# Fitting a nanobody to a Polaribacter DUF4258 protein

The surface this nanobody covered was mostly helical, with a little strand and loop alongside, and it mixed charged side chains with hydroxyl groups and hydrophobic patches. It belonged to a DUF4258 domain-containing protein from Polaribacter. All structures and changes in binding described here were computed, and none was measured.

Target sequence: MLIKRIGYYLVGLSIGSVAVYFFWQKKDASFDYGMDARTLKTIRIRKRLFSEEAKIAMEKYNIDTLKISTILYTGDVDFGKGNPRQKPCAEYYVTGKKELENVNLIIKRCDSTATIEKVIVD

Starting nanobody: QVQLVESGGGLAQAGGSLRLSCAASGRISSNYHFAWFRQPPGKEREFVAAGSWSTGSTYYADSVKGRFTISRDNAKNTVYLQMNSLKPEDTAVYYCAAYPDYPTDSEDPEIYWGQGTQVTVSS

Predicted starting complex, target first:
């Protein structure tokens, strides 16, 4: 009977979907962990400064502090770019996600300050 | 510390609407931004919308522009996501987030997440 077979498949799919849903709910859905998250936190806790070049780019491309902060909480650090081991201040290349993926930040992190040196809009 | 509680999720038909709410408690200031993220089945959490408490600036993921609207009620310390013209692709766990714009003496520079609310859109 076709209707009973479809019913068995729908029940099976429903049970499987519920099981997958519970496993996802139990998984930590944290957005920021690992080295990227630690690096971005060290930037966020410092006094935030903007270079004149960064300010000009922010005005030109309509990049406000909401967008900058969103990148610092949710973005990616490209450790293959910038100079993360530079002294006395490290330099990081930070990229936004999704609708901010065309926005890149060059950030100079010193002992007490973090300066947005460049805002690069692709 | 900031605590966020989402509500308003559930089942919707394609083309329908839902309104998500996120009640914020704890130390909230005009320095805060608020956002909605979602995690579709089997995918990473993705940005949906963000807004500033101080300026009222908003921006949206391209996939939701024109269909979703982020807003807030200052009196209730509540953030909303109005979701219109829903698609099956909008099926996800939706998370409210809050984070300060810049560090202050009284505010930790942390992102705070709600527990999530399930939204399911059927064909």
């Amino acid at each position: 009977m076709l209707i009973k077979r479809i019913g068995y498949y729908l029940v099976g799919l429903s049970i499987g979907s519920v099981a997958v849903y519970f496993f996802w709910q139990k998984k930590d859905a944290s957005f920021d962990y690992g080295m990227d998250a630690r690096t971005l936190k060290t930037i966020r806790i410092r006094k935030r400064l903007f270079s004149e070049e960064a300010k000009i780019a922010m005005e030109k491309y309509n990049i406000d502090t909401l967008k900058i902060s969103t990148i610092l909480y949710t973005g990616d650090v490209d450790f293959g770019k910038g100079n993360p081991r530079q002294k006395p201040c490290a330099e990081y290349y930070v990229t936004g996600k999704k609708e901010l993926e065309n926005v890149n930040l060059i950030i100079k992190r010193c002992d007490s300050t973090a300066t947005i040196e460049k805002v690069i809009v692709d | 510390q900031v605590q966020l509680v989402e509500s308003g999720g559930g089942l919707a038909q394609a083309g329908g609407s839902l309104r998500l709410s996120c009640a914020a408690s704890g130390r909230i200031s005009s320095n805060y931004h608020f956002a909605w993220f979602r995690q579709p089945p089997g995918k990473e959490r993705e940005f949906v919308a963000a807004g500033s408490w101080s300026t009222g600036s908003t921006y949206y993921a391209d996939s939701v522009k024109g269909r979703f609207t982020i807003s807030r009620d200052n009196a209730k310390n509540t953030v909303y996501l109005q979701m219109n013209s829903l698609k099956p692709e909008d099926t996800a766990v939706y998370y409210c987030a809050a984070y300060p714009d810049y560090p202050t003496d009284s505010e930790d520079p942390e992102i705070y997440w709600g527990q999530g609310t399930q939204v399911t859109v059927s064909s």

Numbering runs sequentially along each chain, without an antibody scheme. Each round altered the working design, meaning the best binder up to that point.

## Round 1: Y99F and P109G

Both substitutions fell in the binder's CDR3. Tyr99 had hydrogen-bonded to target Thr70 and lain against it and Tyr73, while Pro109 had rested on target Arg44 and Ile45, with a backbone hydrogen bond to the arginine. Compared with the starting design, the variant showed a loss of predicted affinity and was dropped. It could not be placed reliably on the target, and neither substitution could be singled out.

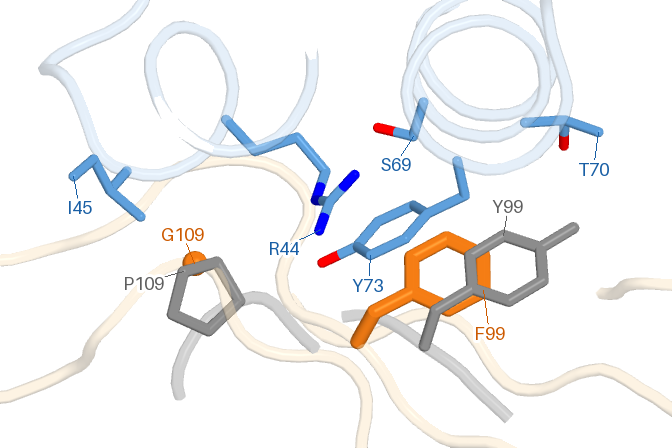
Y99F and P109G near target Arg44, Ile45, Thr70 and Tyr73, with old side chains gray, new ones orange and target residues blue. Throughout, dashed lines are the polar contacts of just the one model drawn; some don't hold up in repeat predictions, and the text doesn't count them.

## Round 2: Y99F and I111P

Y99F, which removes the hydroxyl from the partner of target Thr70, was now paired with proline at CDR3 Ile111, which had leaned on target Tyr73. The predicted effect was to weaken binding greatly. No dependable pose emerged. Proline may have distorted the loop, but its effect could not be separated from that of Y99F.

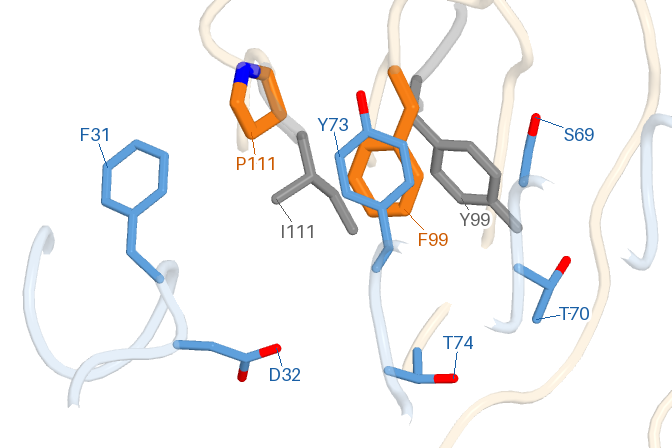
Y99F and I111P beside target Phe31, Thr70, Tyr73 and Thr74.

## Round 3: I111V

Binder Ile111, in contact with target Tyr73, was shortened by one carbon. This made modelled binding much weaker, so the starting design stayed. The variant's placement was uncertain, but valine may be too short to cover the tyrosine ring.

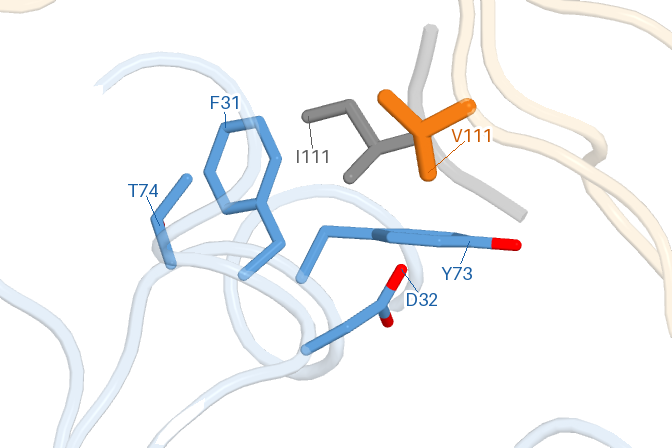
I111V with target Phe31, Asp32, Tyr73 and Thr74.

## Round 4: Y102Q

Glutamine replaced CDR3 Tyr102, which had only grazed target Arg48. Relative to the working design, this binder gained predicted affinity, and Y102Q was carried forward. Gln102 brushed the same arginine just as lightly, so the contacts did not explain the gain. Perhaps a flexible polar side chain suited a spot where a ring found little to pack against.

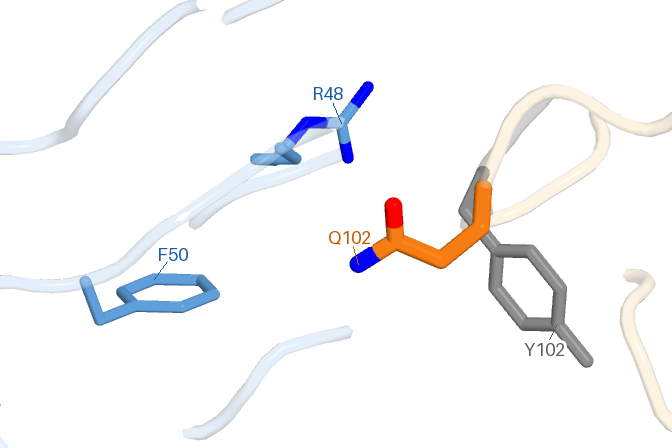
Y102Q next to target Arg48 and Phe50.

## Round 5: Y99F

This time the only change was at binder Tyr99, which had hydrogen-bonded to target Thr70 and packed against Tyr73. What Y99F did to predicted binding was weaken it sharply, and the tyrosine stayed.

Phe99 touched target Ser69 and Tyr73, but the hydrogen bond was gone and the nanobody shifted. Among other rearrangements, binder Tyr59 lost its hold on target Leu66 and Thr70, and binder Phe47 moved from target Glu99 to Thr70. Since the two side chains differ only by a hydroxyl, that group probably helped keep the interface in register.

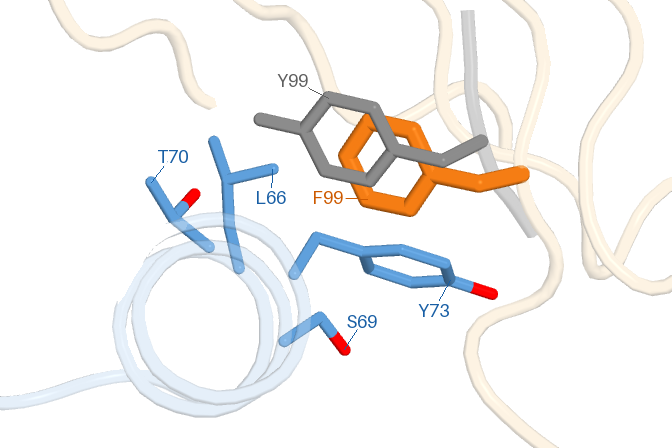
Y99F among target Leu66, Ser69, Thr70 and Tyr73.

## Round 6: Y99W and D101T

In CDR3, Tyr99 had engaged target Thr70 and Tyr73. Asp101 had hydrogen-bonded through its backbone to target Arg48 and Ser69, and through its side chain to Ser69. Together the substitutions made computed binding far weaker and were discarded. The pose was unresolved, though a bulkier ring and a branched, uncharged threonine could each have upset those bonds.

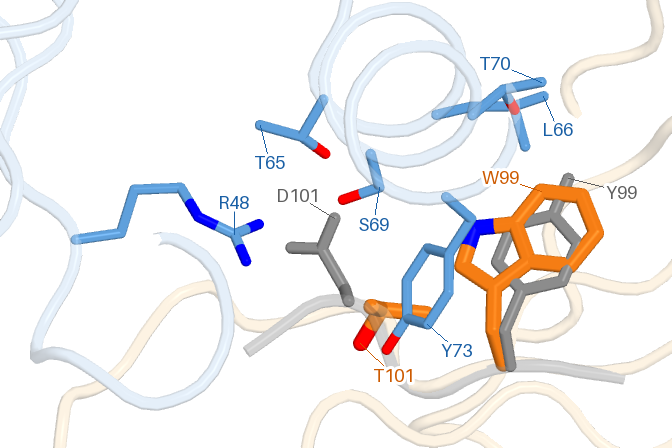
Y99W and D101T laid onto the earlier pose, with target Arg48, Ser69, Thr70 and Tyr73.

## Round 7: P109N and I111M

Binder Pro109 had sat against target Arg44 and Ile45, its backbone bonded to the former, and binder Ile111 against target Tyr73. The double variant showed higher predicted affinity than the working design and took its place.

The backbone of Asn109 now bonded to target Tyr73, and Met111 reached both Tyr73 and Thr74. Nearby, binder Pro100 switched its backbone hydrogen bond from target Tyr73 to Ser69, while binder Asp101 let go of that serine. Methionine's longer reach may have helped, but the round did not isolate it.

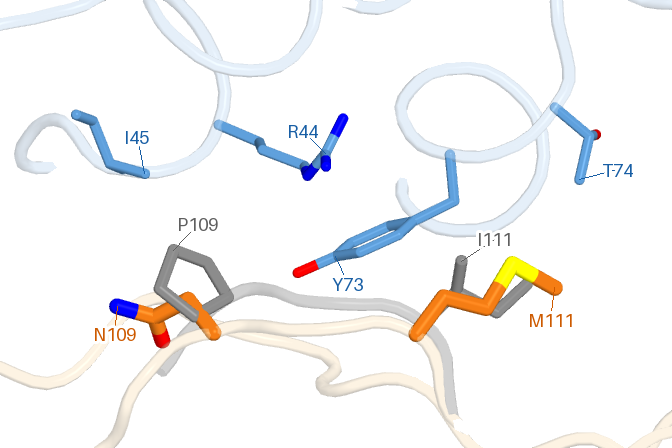
P109N and I111M with target Arg44, Ile45, Tyr73 and Thr74.

## Round 8: D105E, N109P and M111P

Of these CDR3 residues, Asp105 had made no lasting contact, Asn109 had bonded through its backbone to target Tyr73, and Met111 had covered target Tyr73 and Thr74. Their replacement was predicted to weaken binding severely and was not kept. No reliable pose was found. Two prolines so close together may have constrained the loop badly, on top of the loss of methionine's packing.

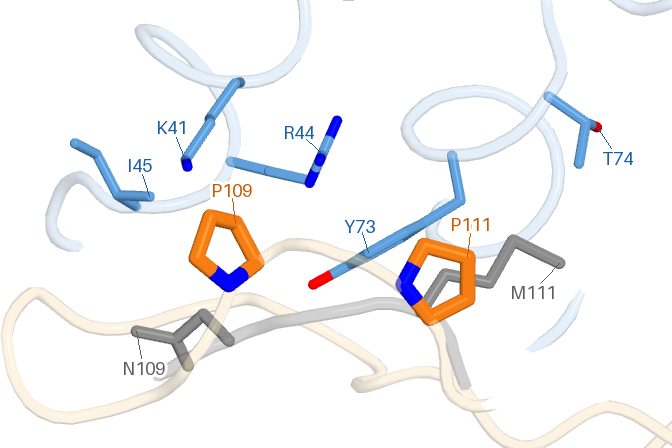
N109P and M111P laid onto the earlier pose, near target Lys41, Arg44, Tyr73 and Thr74.

## Round 9: Q102Y, N109G and M111L

Binder Gln102 had skimmed target Arg48 and Thr65, while Asn109 and Met111 had both engaged target Tyr73. The three substitutions made predicted binding much weaker, leaving the working design unchanged.

Tyr102 packed against target Arg48, the Gly109 backbone bonded to target Arg44, and Leu111 kept target Tyr73 but lost Thr74. Binder Pro100 also gave up target Ser69 and Tyr73. Undoing round 4 plausibly contributed, as may leucine's shorter reach.

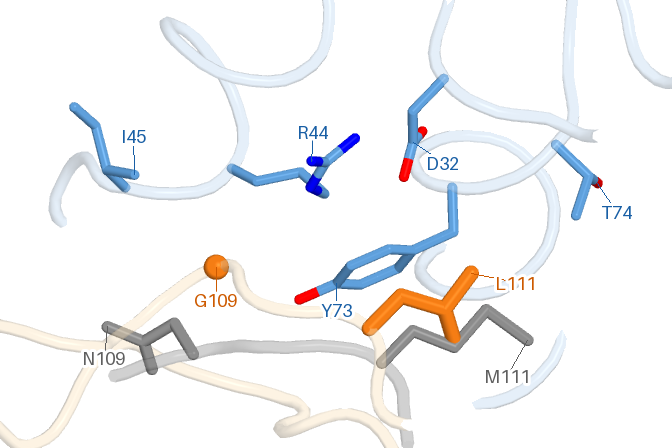
N109G and M111L beside target Arg44, Ile45, Tyr73 and Thr74.

## Round 10: H33W, T58Y and D101E

His33 in CDR1 had rested on target Leu66, which Thr58 in CDR2 had scarcely reached. Asp101 in CDR3 had hydrogen-bonded to target Arg48 and Thr65. Against the working design, this variant showed a large loss of computed affinity and was set aside. All three side chains grew, so crowding was a possible cause, but there was no trustworthy pose to confirm it.

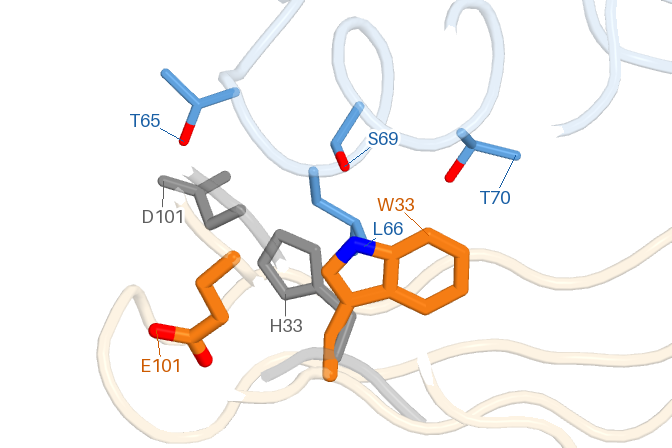
H33W and D101E laid onto the earlier pose, with target Thr65, Leu66, Ser69 and Thr70.

## Round 11: S52D and Y59W

In CDR2, Ser52 had lightly touched target Leu66, and Tyr59 had spanned target Leu66, Lys67 and Leu100. The modelled effect was a steep weakening of binding, and neither substitution was retained.

Asp52 pressed against target Leu66, while Trp59 left that leucine and contacted target Lys67, Thr70, Glu99 and Leu100. A carboxylate against a hydrophobic side chain sheds water for little return, which may explain the loss, although the larger ring could also have been responsible.

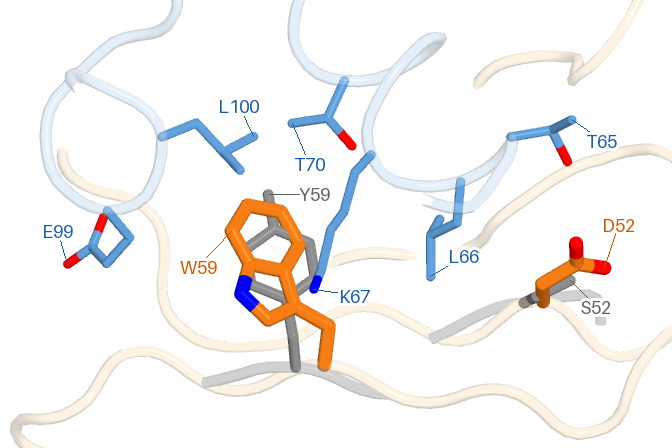
S52D and Y59W with target Leu66, Lys67, Thr70, Glu99 and Leu100.

## Round 12: H33N and S57N

Asparagine replaced both CDR1 His33, which had lain on target Leu66, and CDR2 Ser57, which had hydrogen-bonded to target Asp64. The pair made predicted binding stronger and entered the working design.

Both asparagines kept the old partners. The new contacts appeared in CDR3, where Asp101 bonded to the backbone of target Leu66 and Pro103 met target Arg46. The benefit may therefore have been indirect, with the loop settling more closely onto the target.

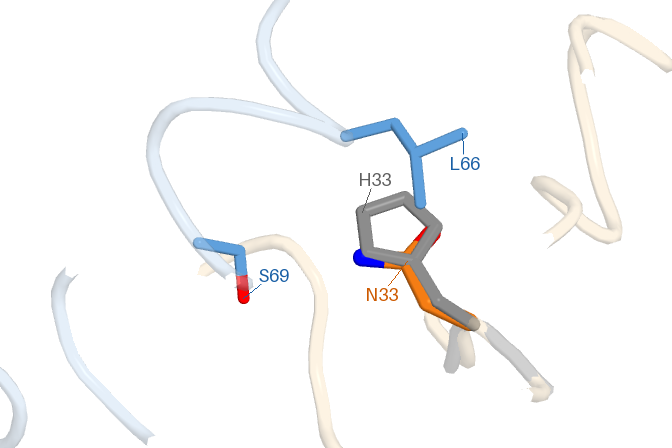
H33N near target Leu66 and Ser69, with the old binder laid onto the new pose.

## Round 13: Y99W and D101E

Binder Tyr99 had nestled among target Ser69, Thr70 and Tyr73, bonding to Thr70. Binder Asp101 had bonded to target Arg48, Thr65 and the Leu66 backbone. Compared with the working design, the variant lost a great deal of predicted affinity and was dropped.

Trp99 stayed on target Tyr73 but bonded to Ser69 instead of Thr70, and Glu101 kept only its backbone bond to target Arg48. Exact length and geometry seemed to matter here, since similar chemistry did not preserve the bonds.

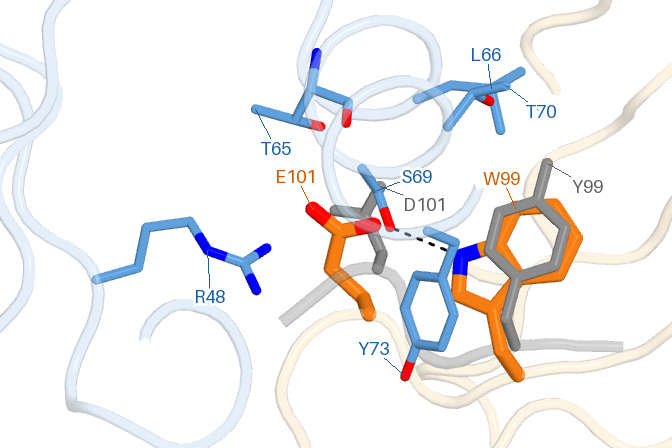
Y99W and D101E among target Arg48, Thr65, Ser69, Thr70 and Tyr73.

## Round 14: Q102G

Binder Gln102, in glancing contact with target Arg48 and Thr65, lost its side chain. What this did to computed binding was weaken it, so glutamine remained. Gly102 grazed target Arg48 and Ser69, and binder Asp101 even gained a backbone bond to that serine. The contacts did not account for the loss, though glycine may have made the loop too mobile.

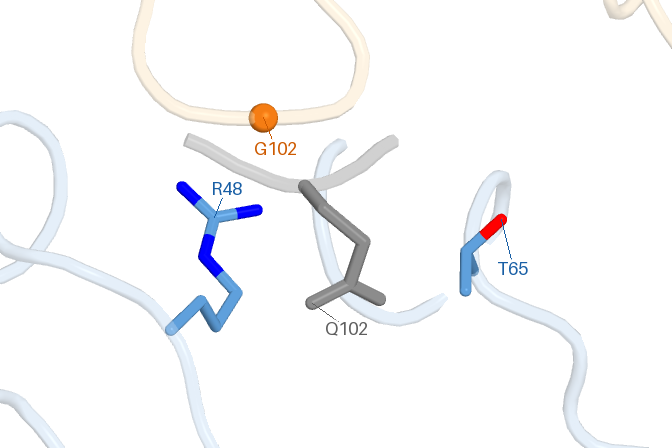
Q102G beside target Arg48 and Thr65.

## Round 15: E107D, N109G and Y112A

In CDR3, Glu107 and Tyr112 had no persistent target partners. Asn109 by now touched target Ile45 and made backbone bonds to target Arg44 and Tyr73. The substitutions made modelled binding stronger, and all three were carried forward.

Asp107 and Ala112 remained without steady contacts, and Gly109 kept only the bond to target Arg44. Framework Phe37 gained contact with target Thr74, while several contacts elsewhere lapsed. The interface offered no clear explanation, and the cause may have lain in the loop's own conformation.

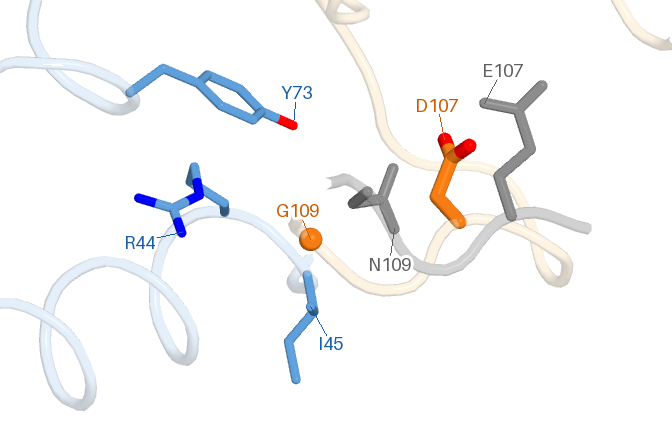
N109G and E107D with target Arg44, Ile45 and Tyr73.

## Round 16: T58L and G109F

CDR2 Thr58 had just brushed target Leu66, and CDR3 Gly109 had bonded through its backbone to target Arg44. The variant showed far lower predicted affinity than the working design and was not kept.

The nanobody took a different pose, with Phe109 against target Arg48, Phe50 and Thr65 and bonded backbone to backbone with Arg48. Leu58 had no steady partner. The large ring may have been incompatible with the earlier pose, although it was not tested alone.

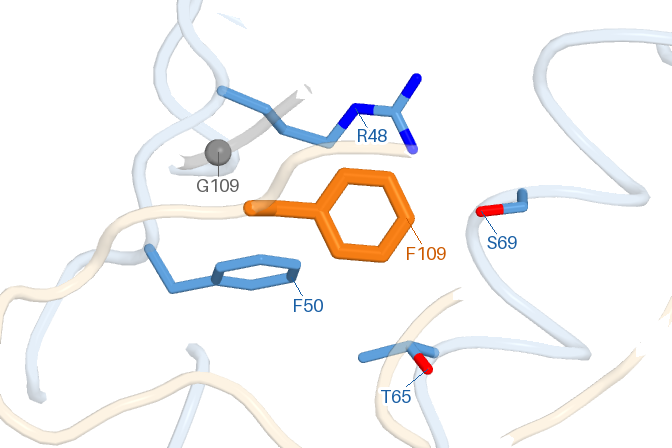
G109F near target Arg48, Phe50 and Thr65, with the old binder laid onto the new pose.

## The final design

The best design came from round 15. It differed from the start by H33N, S57N, Y102Q, E107D, P109G, I111M and Y112A, and was predicted to bind far better, with a confidently modelled interface.

Final sequence: QVQLVESGGGLAQAGGSLRLSCAASGRISSNYNFAWFRQPPGKEREFVAAGSWSTGNTYYADSVKGRFTISRDNAKNTVYLQMNSLKPEDTAVYYCAAYPDQPTDSDDGEMAWGQGTQVTVSS

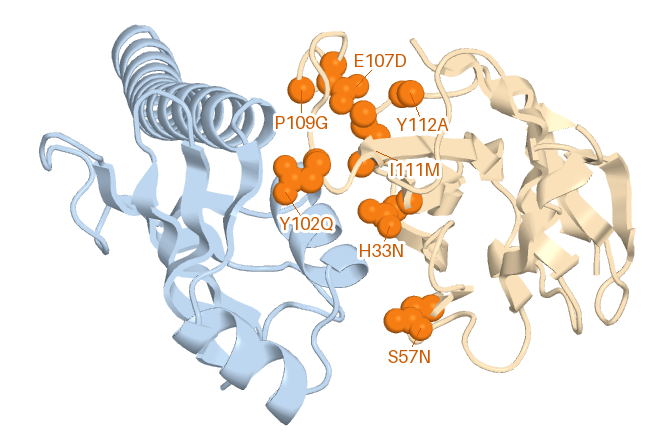
The final complex, with the target pale blue, the binder pale orange and side chains that differ from the start as orange spheres.

## What this target wants

The predictions favored an interface carried largely by CDR3. The clearest preference was for tyrosine at binder position 99, its ring against target Tyr73 and its hydroxyl bonded to target Thr70. Binder Asp101 tied together target Arg48, Thr65 and Ser69, and its replacements fared poorly, though always alongside other substitutions. At binder position 102, glutamine outperformed both tyrosine and glycine. Position 111 appeared to need a hydrophobic side chain long enough to cover target Tyr73, such as methionine or isoleucine. Position 109 bonded through its backbone, with asparagine and glycine both appearing in improved designs.

Around that core, the favored design placed binder Asn33 on target Leu66, Asn57 at target Asp64, and Tyr59 across target Lys67 and Leu100. Binder Pro103 covered target Ile45 and Arg46, Phe37 met target Thr74, and Glu110 formed a salt bridge with target Lys41, although these three were never varied.

The predictions argued most directly against removing the hydroxyl of binder Tyr99 or shortening residue 111 to valine. With less certainty, because the substitutions came in groups, they also disfavored proline at 111, a carboxylate against target Leu66, and bulkier aromatic residues at binder positions 33, 59, 99 and 109.